Scientist: How does an antibody grip a surface that mixes charged helical side chains, aromatic rings and exposed loop backbone? That is the problem at this site on the epoxyqueuosine reductase QueH from Dehalococcoides mccartyi.

The target is: MAPKLLLHGCCAHCTAYSFKYWQEQGFAVSVYWYNPNIHPFMEHQSRLEAMRKLSAEMGFELITEPSYHMAEYFKNVSANVDGRCRICFDMRLGQTAAYAAGHGYEYFSSSLFISPHQKHQDAVCSAEALAKETGVRFAYADLRKRYSDSRHITKPLDLYRQQYCGCVYSEYERFGKPNSPA

The starting Fv is: VH: EVQLLESGGGLVQPGGSLRLSCAASGFIFSAYEMSWVRQAPGKGLEWVSSISSSGYTIYYADSVKGRFTISRDNSKNTLYLQMNSLRAEDTAVYYCARDRGFWSGYDFDYWGQGTTVTVSS VL: QAVLTQPASLSASPGASASLTCTLRSGINVGTYRIYWYQQKPGSPPQYLLRYKSDSDKQQGSGVPSRFSGSKDASANAGILLISGLQSEDEADYYCMIWYSDAYVFGGGTKLTVL

Structure prediction before any mutation:
Amino acid sequence: MAPKLLLHGCCAHCTAYSFKYWQEQGFAVSVYWYNPNIHPFMEHQSRLEAMRKLSAEMGFELITEPSYHMAEYFKNVSANVDGRCRICFDMRLGQTAAYAAGHGYEYFSSSLFISPHQKHQDAVCSAEALAKETGVRFAYADLRKRYSDSRHITKPLDLYRQQYCGCVYSEYERFGKPNSPA
Amino acid sequence: EVQLLESGGGLVQPGGSLRLSCAASGFIFSAYEMSWVRQAPGKGLEWVSSISSSGYTIYYADSVKGRFTISRDNSKNTLYLQMNSLRAEDTAVYYCARDRGFWSGYDFDYWGQGTTVTVSS
Amino acid sequence: QAVLTQPASLSASPGASASLTCTLRSGINVGTYRIYWYQQKPGSPPQYLLRYKSDSDKQQGSGVPSRFSGSKDASANAGILLISGLQSEDEADYYCMIWYSDAYVFGGGTKLTVL
């Protein structure tokens, strides 16, 4: 019986190849959507709809949390906005590992590990600590060199294209510099 | 078969330094967390330090923080423990232990034979 | 107060059963932890026996006889290593261990004597 892996999907564009990779490694892969870091709500819904379209196209199970948990995100990061990325990883990967532990998944991972734009080592440290805490195995591969392969899968699908990491802090950091050229 | 072979132990004076090594074979070393566990003469087991398979996550026992440094070289299948500012209470047999792995394995499921460190004036 | 407490010694007859306890400190709930068990014979390194969290989350070490089993006593806040059909070679030191507060913590060990 193929071992079960729960793959946190940070977005459709990172998930396409990440899912394919773990499936090719012999896992029974389900994709888990929990991204309280994506704001505003309509941006979250646009990215979730892209993930639903990818799920239909690639045929993977997509598991969504019924609650958005935006308020919990801000409660956890507001006192330390400069250090928020580790807190954000702990929230998203923590929920993924906890779901895996409670639902018979031997392994968890994330599409975060294909992204060239994330703090890779911080995400790895977060996942490693959560694996130790929960007893679920962390399936790690550094897929950053394969990011273009994921975009080749998603480009023909004409999915919604995100313009910032996800949170309003990152939106401001990208677009809100004083006196920036238009 | 899994094999772990520690080396680098010896007699050292208080305040001195030693570097322990553990040569691993019979498994994919880079897929496993690794740990050091020590045992003072006539005493029980005491965990010293652990390092993740990636090397990014490191834990130390409070008794050794700031004095000991764990590291690994995945290209050489070798685990290290740099021990500085040694004290008499660091006298023990030091075991290399395989921790949980990426595909298989359980916490401290294989142990080396140990290497002896004696801190004595 | 120690995180894990084990009795220093236990004696039992060949063929009988021994129940080795590993009690967690007040305020730490045994139900949420995986309890690891190790056997150590004189002059040898420890050997992994098994781990136990629940009947659906347990694992027996490679080559470890089925007469070794894990359980928990929730009312005593303790992990239990049961050794049935005791044999003379079961005479050893037995350690429990958990991952707690970013550290591996061992119990003090129980010396099992088979008389």

Colleague: All the structures and binding effects here come from computation, not measurement. Numbering runs sequentially along each chain. Antibody residues carry VH or VL, and the rest are the target's.

Scientist: The first round pairs VH I28T with VH A31K, where neither original residue steadily touches the target. Would they be worth keeping?

Colleague: No, predicted binding declines sharply. No reliable pose emerges, and the contacts don't explain why.

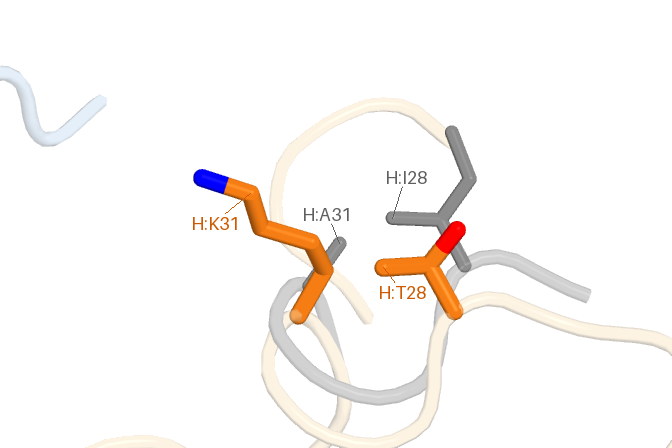
VH I28T and VH A31K, old side chains gray and new orange, with no target residue (blue elsewhere) near enough to draw. Here and below, any dashes link polar atoms that lie close in one sampled model; only those that persist from model to model count as bonds in the text.

Scientist: VH S104 and VH G105 hydrogen-bond to R137 through their backbones, while VL R34 bonds to T134's backbone and rests on G135. After VH S104Q, VH G105R and VL R34S, is binding tighter or weaker?

Colleague: Much weaker, the prediction suggests, with no dependable pose. Replacing glycine may distort the loop facing R137, but no single substitution can be blamed.

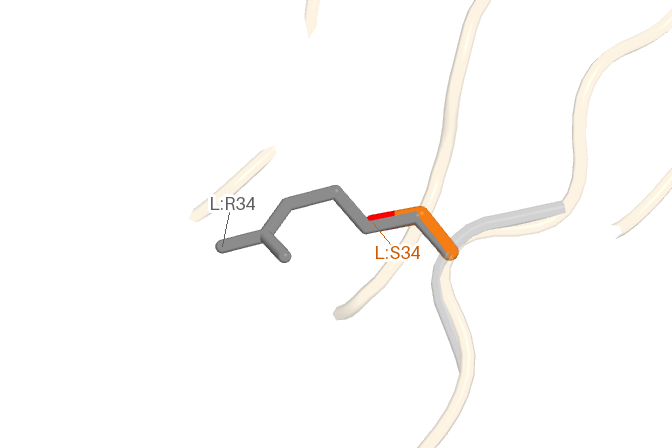
VL R34S, with the old binder overlaid on the new pose and no target residue within range.

Scientist: VH S54 and VH T57 hydrogen-bond to E128, VH G101's backbone bonds to R137, and VL W99 lies against K132. VH S54W, VH T57H, VH G101D and VL W99Y: keep or toss?

Colleague: Toss; computed binding worsens greatly and the placement is uncertain. Losing the small hydroxyl donors around E128 is one plausible cause.

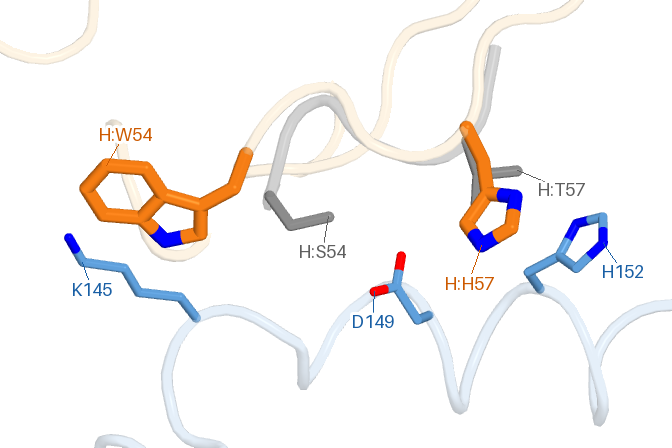
VH T57H and VH S54W, old binder overlaid on the new pose, with target K145, D149 and H152.

Scientist: Give me a call on VH I28T with VH A31Y, again at positions without steady contacts.

Colleague: Cut; predicted binding is far worse, so the start remains the incumbent. There is no trustworthy pose to explain it.

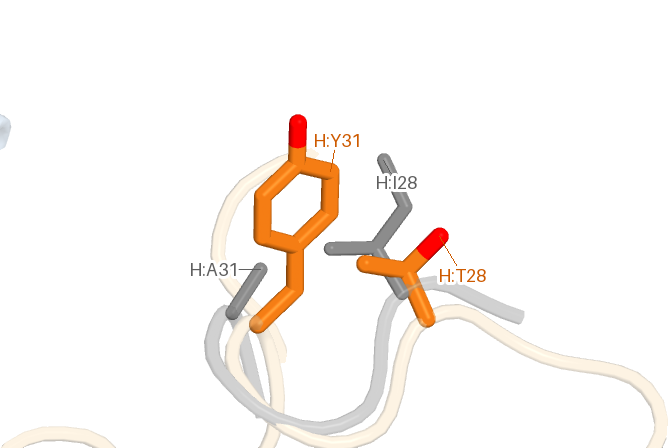
VH I28T and VH A31Y, with no target residue close enough to show.

Scientist: VH F102 sits against W22, F138 and A139. Might VH F102L bind more poorly, combined with VH I28T, VH S50D and VL D102K at noncontacting positions?

Colleague: No, it is expected to bind better, and all four enter the incumbent. VH D50 forms a salt bridge with K132. VH L102 only grazes Y107, R137 and F138, while VH W103 gains packing against W22, Y107 and A139. Charge pairing and room for the tryptophan may both help. Since VH I28T is tolerated here, the earlier losses with it probably trace to VH position 31.

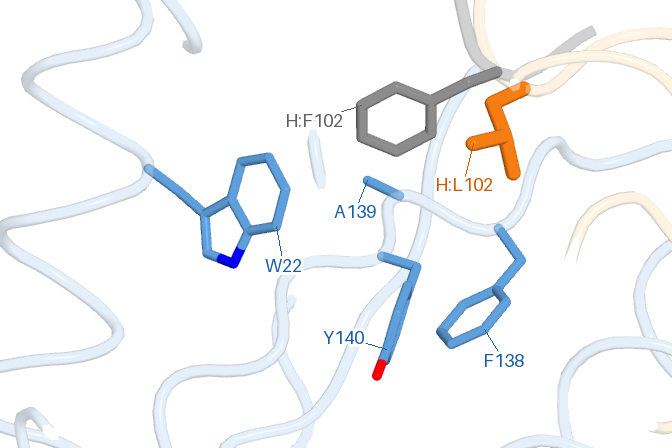
VH F102L with target W22, F138, A139 and Y140.

Scientist: VH S53 brushes E128, and VL K53 has no lasting contact. Do VH S53Y and VL K53R improve binding, or are they a liability?

Colleague: A predicted liability. The tyrosine lies against E128, F138 and Y140, and the arginine skims T134, but VL Y104 loses its packing against K132. The added bulk may unsettle that grip.

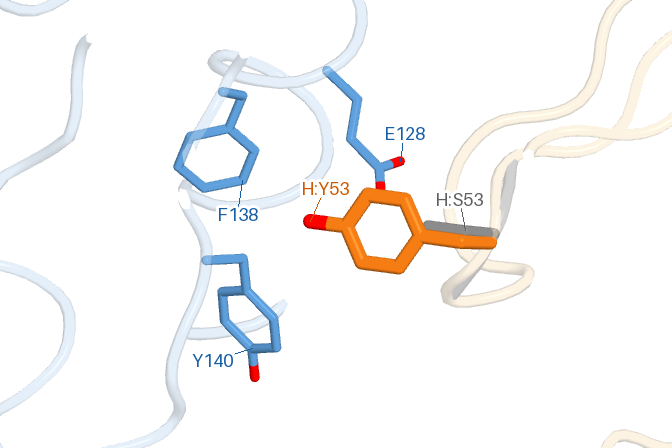
VH S53Y with target E128, F138 and Y140.

Scientist: VH Y59, in CDR-H2, lightly touches A129 and K132. Would VH Y59I be worth adopting?

Colleague: No, modelled binding falls steeply. Isoleucine just reaches K132, VH S52 loses packing against E128, and VL W99 trades its hydrogen bond to E133 for packing. The ring may brace its neighbours more than its light contacts suggest.

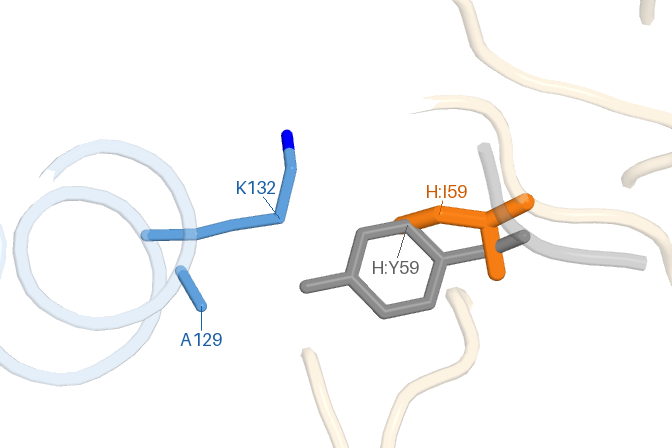
VH Y59I with target A129 and K132.

Scientist: VH Y56 rests on Q121 and V124, while VL K102 has no steady partner. After VH Y56W and VL K102S, does the antibody bind more or less avidly?

Colleague: Slightly more avidly, by prediction, and both carry forward. The tryptophan also reaches H120, while the serine stays unengaged. The broader ring plausibly covers the helix better, though its effect isn't isolated.

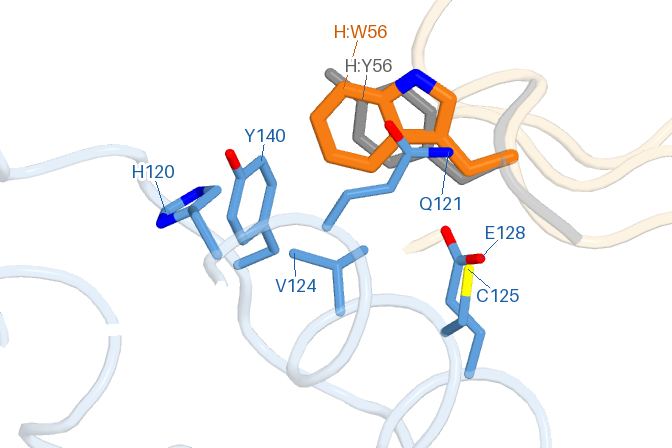
VH Y56W with target H120, Q121, V124, C125, E128 and Y140.

Scientist: VH A31, in CDR-H1, still has no stable contact. VH A31D: keep or toss?

Colleague: Keep; computed binding improves a little. Aspartate makes no steady contact either, so any reason, such as longer-range electrostatics, is conjecture.

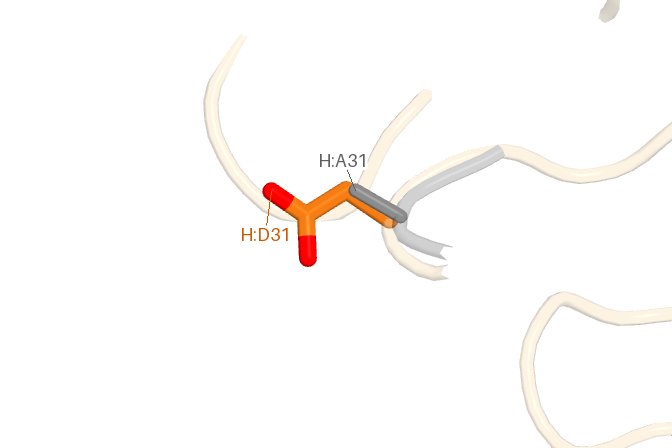
VH A31D, with no target residue near enough to draw.

Scientist: What's your call on VH D31A, VL D57N and VL S102K, all at noncontacting positions?

Colleague: Indifferent; predicted binding is flat and the incumbent stays. None gains a contact. VH R100 shifts its packing from K132 to G135, and VH W103 loses packing against Y107, changes that may cancel.

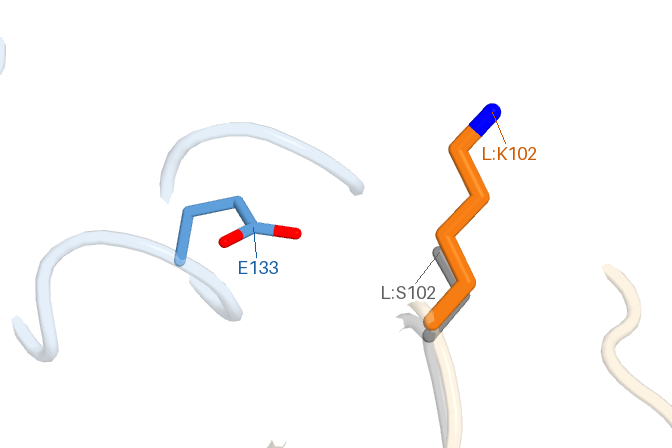
VL S102K with target E133.

Scientist: VH Y106 grazes R137. Might VH Y106E bind more poorly alongside VL T32K, VL D57N and VL S102K, whose positions lack steady contacts?

Colleague: No, slightly better binding is expected, and all four join the incumbent. The glutamate only grazes R137, and the VL trio stays unengaged. VH R100 moves from A131's backbone to G135's, away from K132's charge but near R137's, and VH D99 loses its salt bridge to K132. An acid near R137 may help, but the credit can't be assigned.

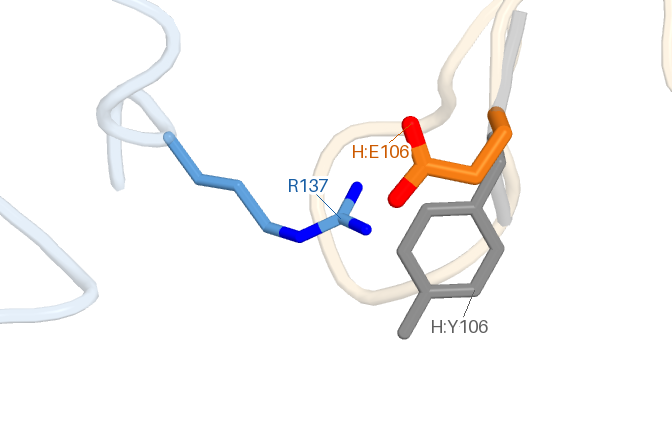
VH Y106E with target R137.

Scientist: VH S54 hydrogen-bonds to E128, and VH D107 has no regular partner. Are VH S54T and VH D107E an improvement or a liability?

Colleague: Neither; they are modelled as neutral and not kept. Threonine retains the bond and meets Y140, while VH E107 stays free. VH D99 and VH E106 form salt bridges to K132 and R137 respectively, and VH W103 reaches F27. Why these additions bring no gain is unclear.

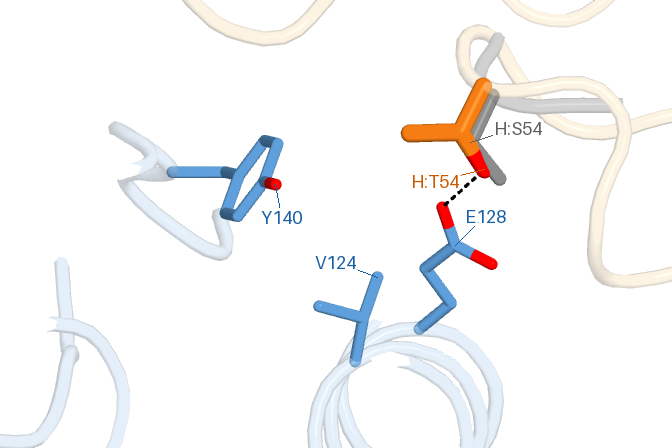
VH S54T with target V124, E128 and Y140.

Scientist: VH R100 bonds to G135's backbone and lies against G135 and R137, despite the latter's like charge. Would VH R100L be worth keeping?

Colleague: No, predicted binding drops drastically, leaving no reliable pose. Leucine's side chain cannot donate a hydrogen bond, which probably matters more than relieving repulsion.

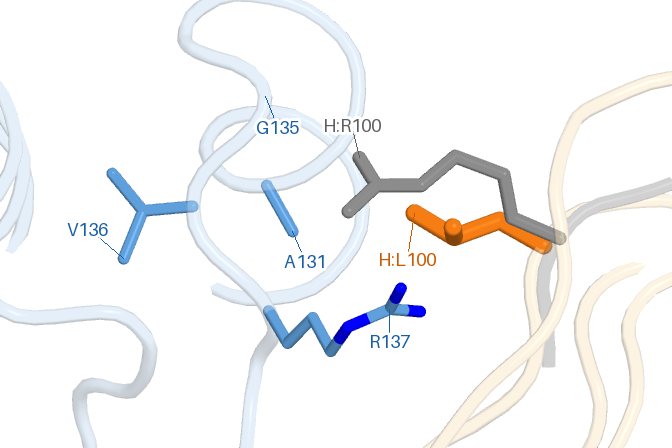
VH R100L with target A131, G135, V136 and R137.

Scientist: VH L102 skims Y107, R137 and F138. After VH L102Y, is binding stronger or weaker?

Colleague: Far weaker, as computed. Tyrosine settles against F138 and Y140, VH R100 leaves G135 for A131, and VH T57 loses packing against E128. Despite new contacts from VH S54 and VH W56, the ring may shift the interface unfavorably in this setting.

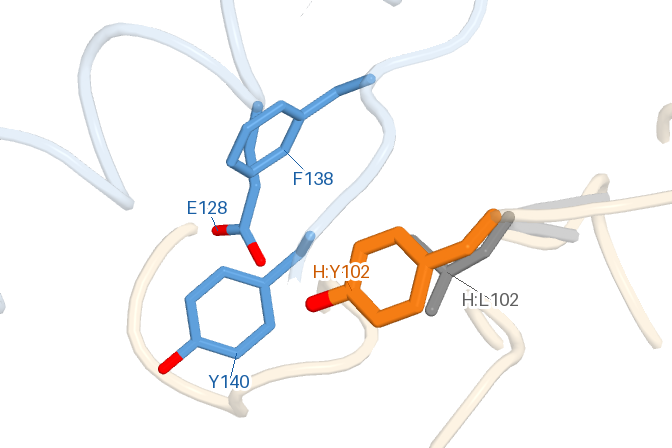
VH L102Y with target E128, F138 and Y140.

Scientist: This round combines VH L102Y with VH S104K, where serine's backbone bonds to R137. Keep or toss?

Colleague: Either; predicted binding roughly matches the incumbent, which stays. Lysine retains the backbone bond, and tyrosine meets F138 and Y140 while also hydrogen-bonding to E128. VH R100 holds onto G135, though VH D50 loses its salt bridge. The lysine thus offsets the tyrosine's cost, perhaps by repositioning CDR-H3.

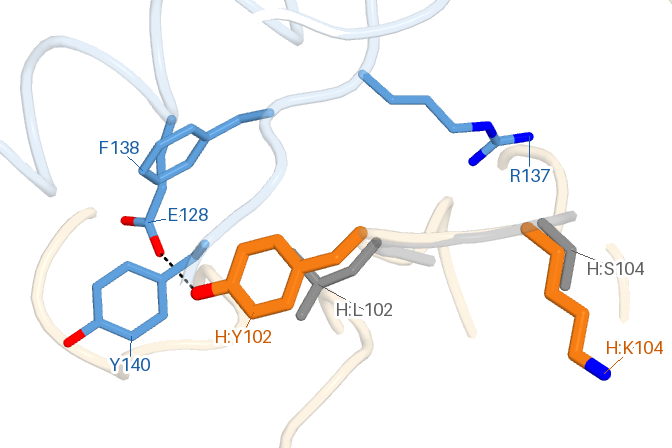
VH L102Y and VH S104K with target E128, R137, F138 and Y140.

Scientist: Give me a call on VH S54T with VH L102I, replacing the serine bonded to E128 and the leucine brushing Y107, R137 and F138.

Colleague: Indifferent; modelled binding is level, so neither is adopted. Threonine again holds E128 and meets Y140, and isoleucine adds faint contacts with A139 and Y140. The VH D99 and VH E106 salt bridges appear again. Both substitutions probably preserve the chemistry that matters.

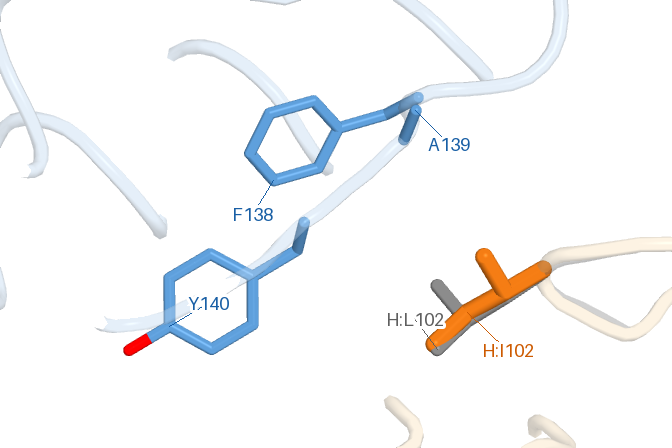
VH L102I with target F138, A139 and Y140.

Scientist: Which design comes out best overall?

Colleague: The incumbent, carrying VH I28T, A31D, S50D, Y56W, F102L and Y106E, plus VL T32K, D57N and D102K. It is predicted to bind far better than the start, with a confidently modelled interface.

Its sequence is: VH: EVQLLESGGGLVQPGGSLRLSCAASGFTFSDYEMSWVRQAPGKGLEWVSDISSSGWTIYYADSVKGRFTISRDNSKNTLYLQMNSLRAEDTAVYYCARDRGLWSGEDFDYWGQGTTVTVSS VL: QAVLTQPASLSASPGASASLTCTLRSGINVGKYRIYWYQQKPGSPPQYLLRYKSDSNKQQGSGVPSRFSGSKDASANAGILLISGLQSEDEADYYCMIWYSKAYVFGGGTKLTVL

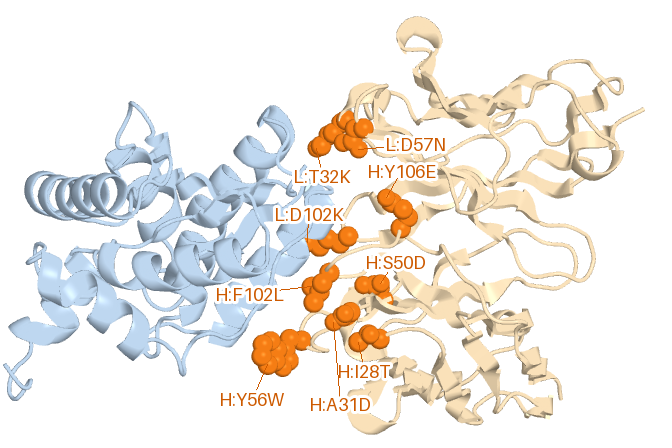
The final complex, target pale blue and binder pale orange, with side chains that differ from the start as orange spheres.

Scientist: So what does this target want from a binder?

Colleague: The predictions favor surrounding K132 with acids, VH E33 and VH D50, and aromatics, VH Y59, VL W99 and VL Y104. E128 suits small hydroxyl side chains at VH 52, 54 and 57, and the helix around V124 suits a broad ring at VH 56. In CDR-H3, they favor VH R100 bonding to target backbone, the backbones of VH 101, 104 and 105 holding R137, and leucine or isoleucine at VH 102, with VH W103 against W22, Y107 and A139.

They argue against isoleucine at VH 59, leucine at VH 100 and tyrosine alone at VH 102. Less certainly, since those substitutions came in groups, they disfavor bulk at VH 31, 53 and 54, and replacing the glycines at VH 101 and 105. Extra contacts alone are no reason to expect tighter binding.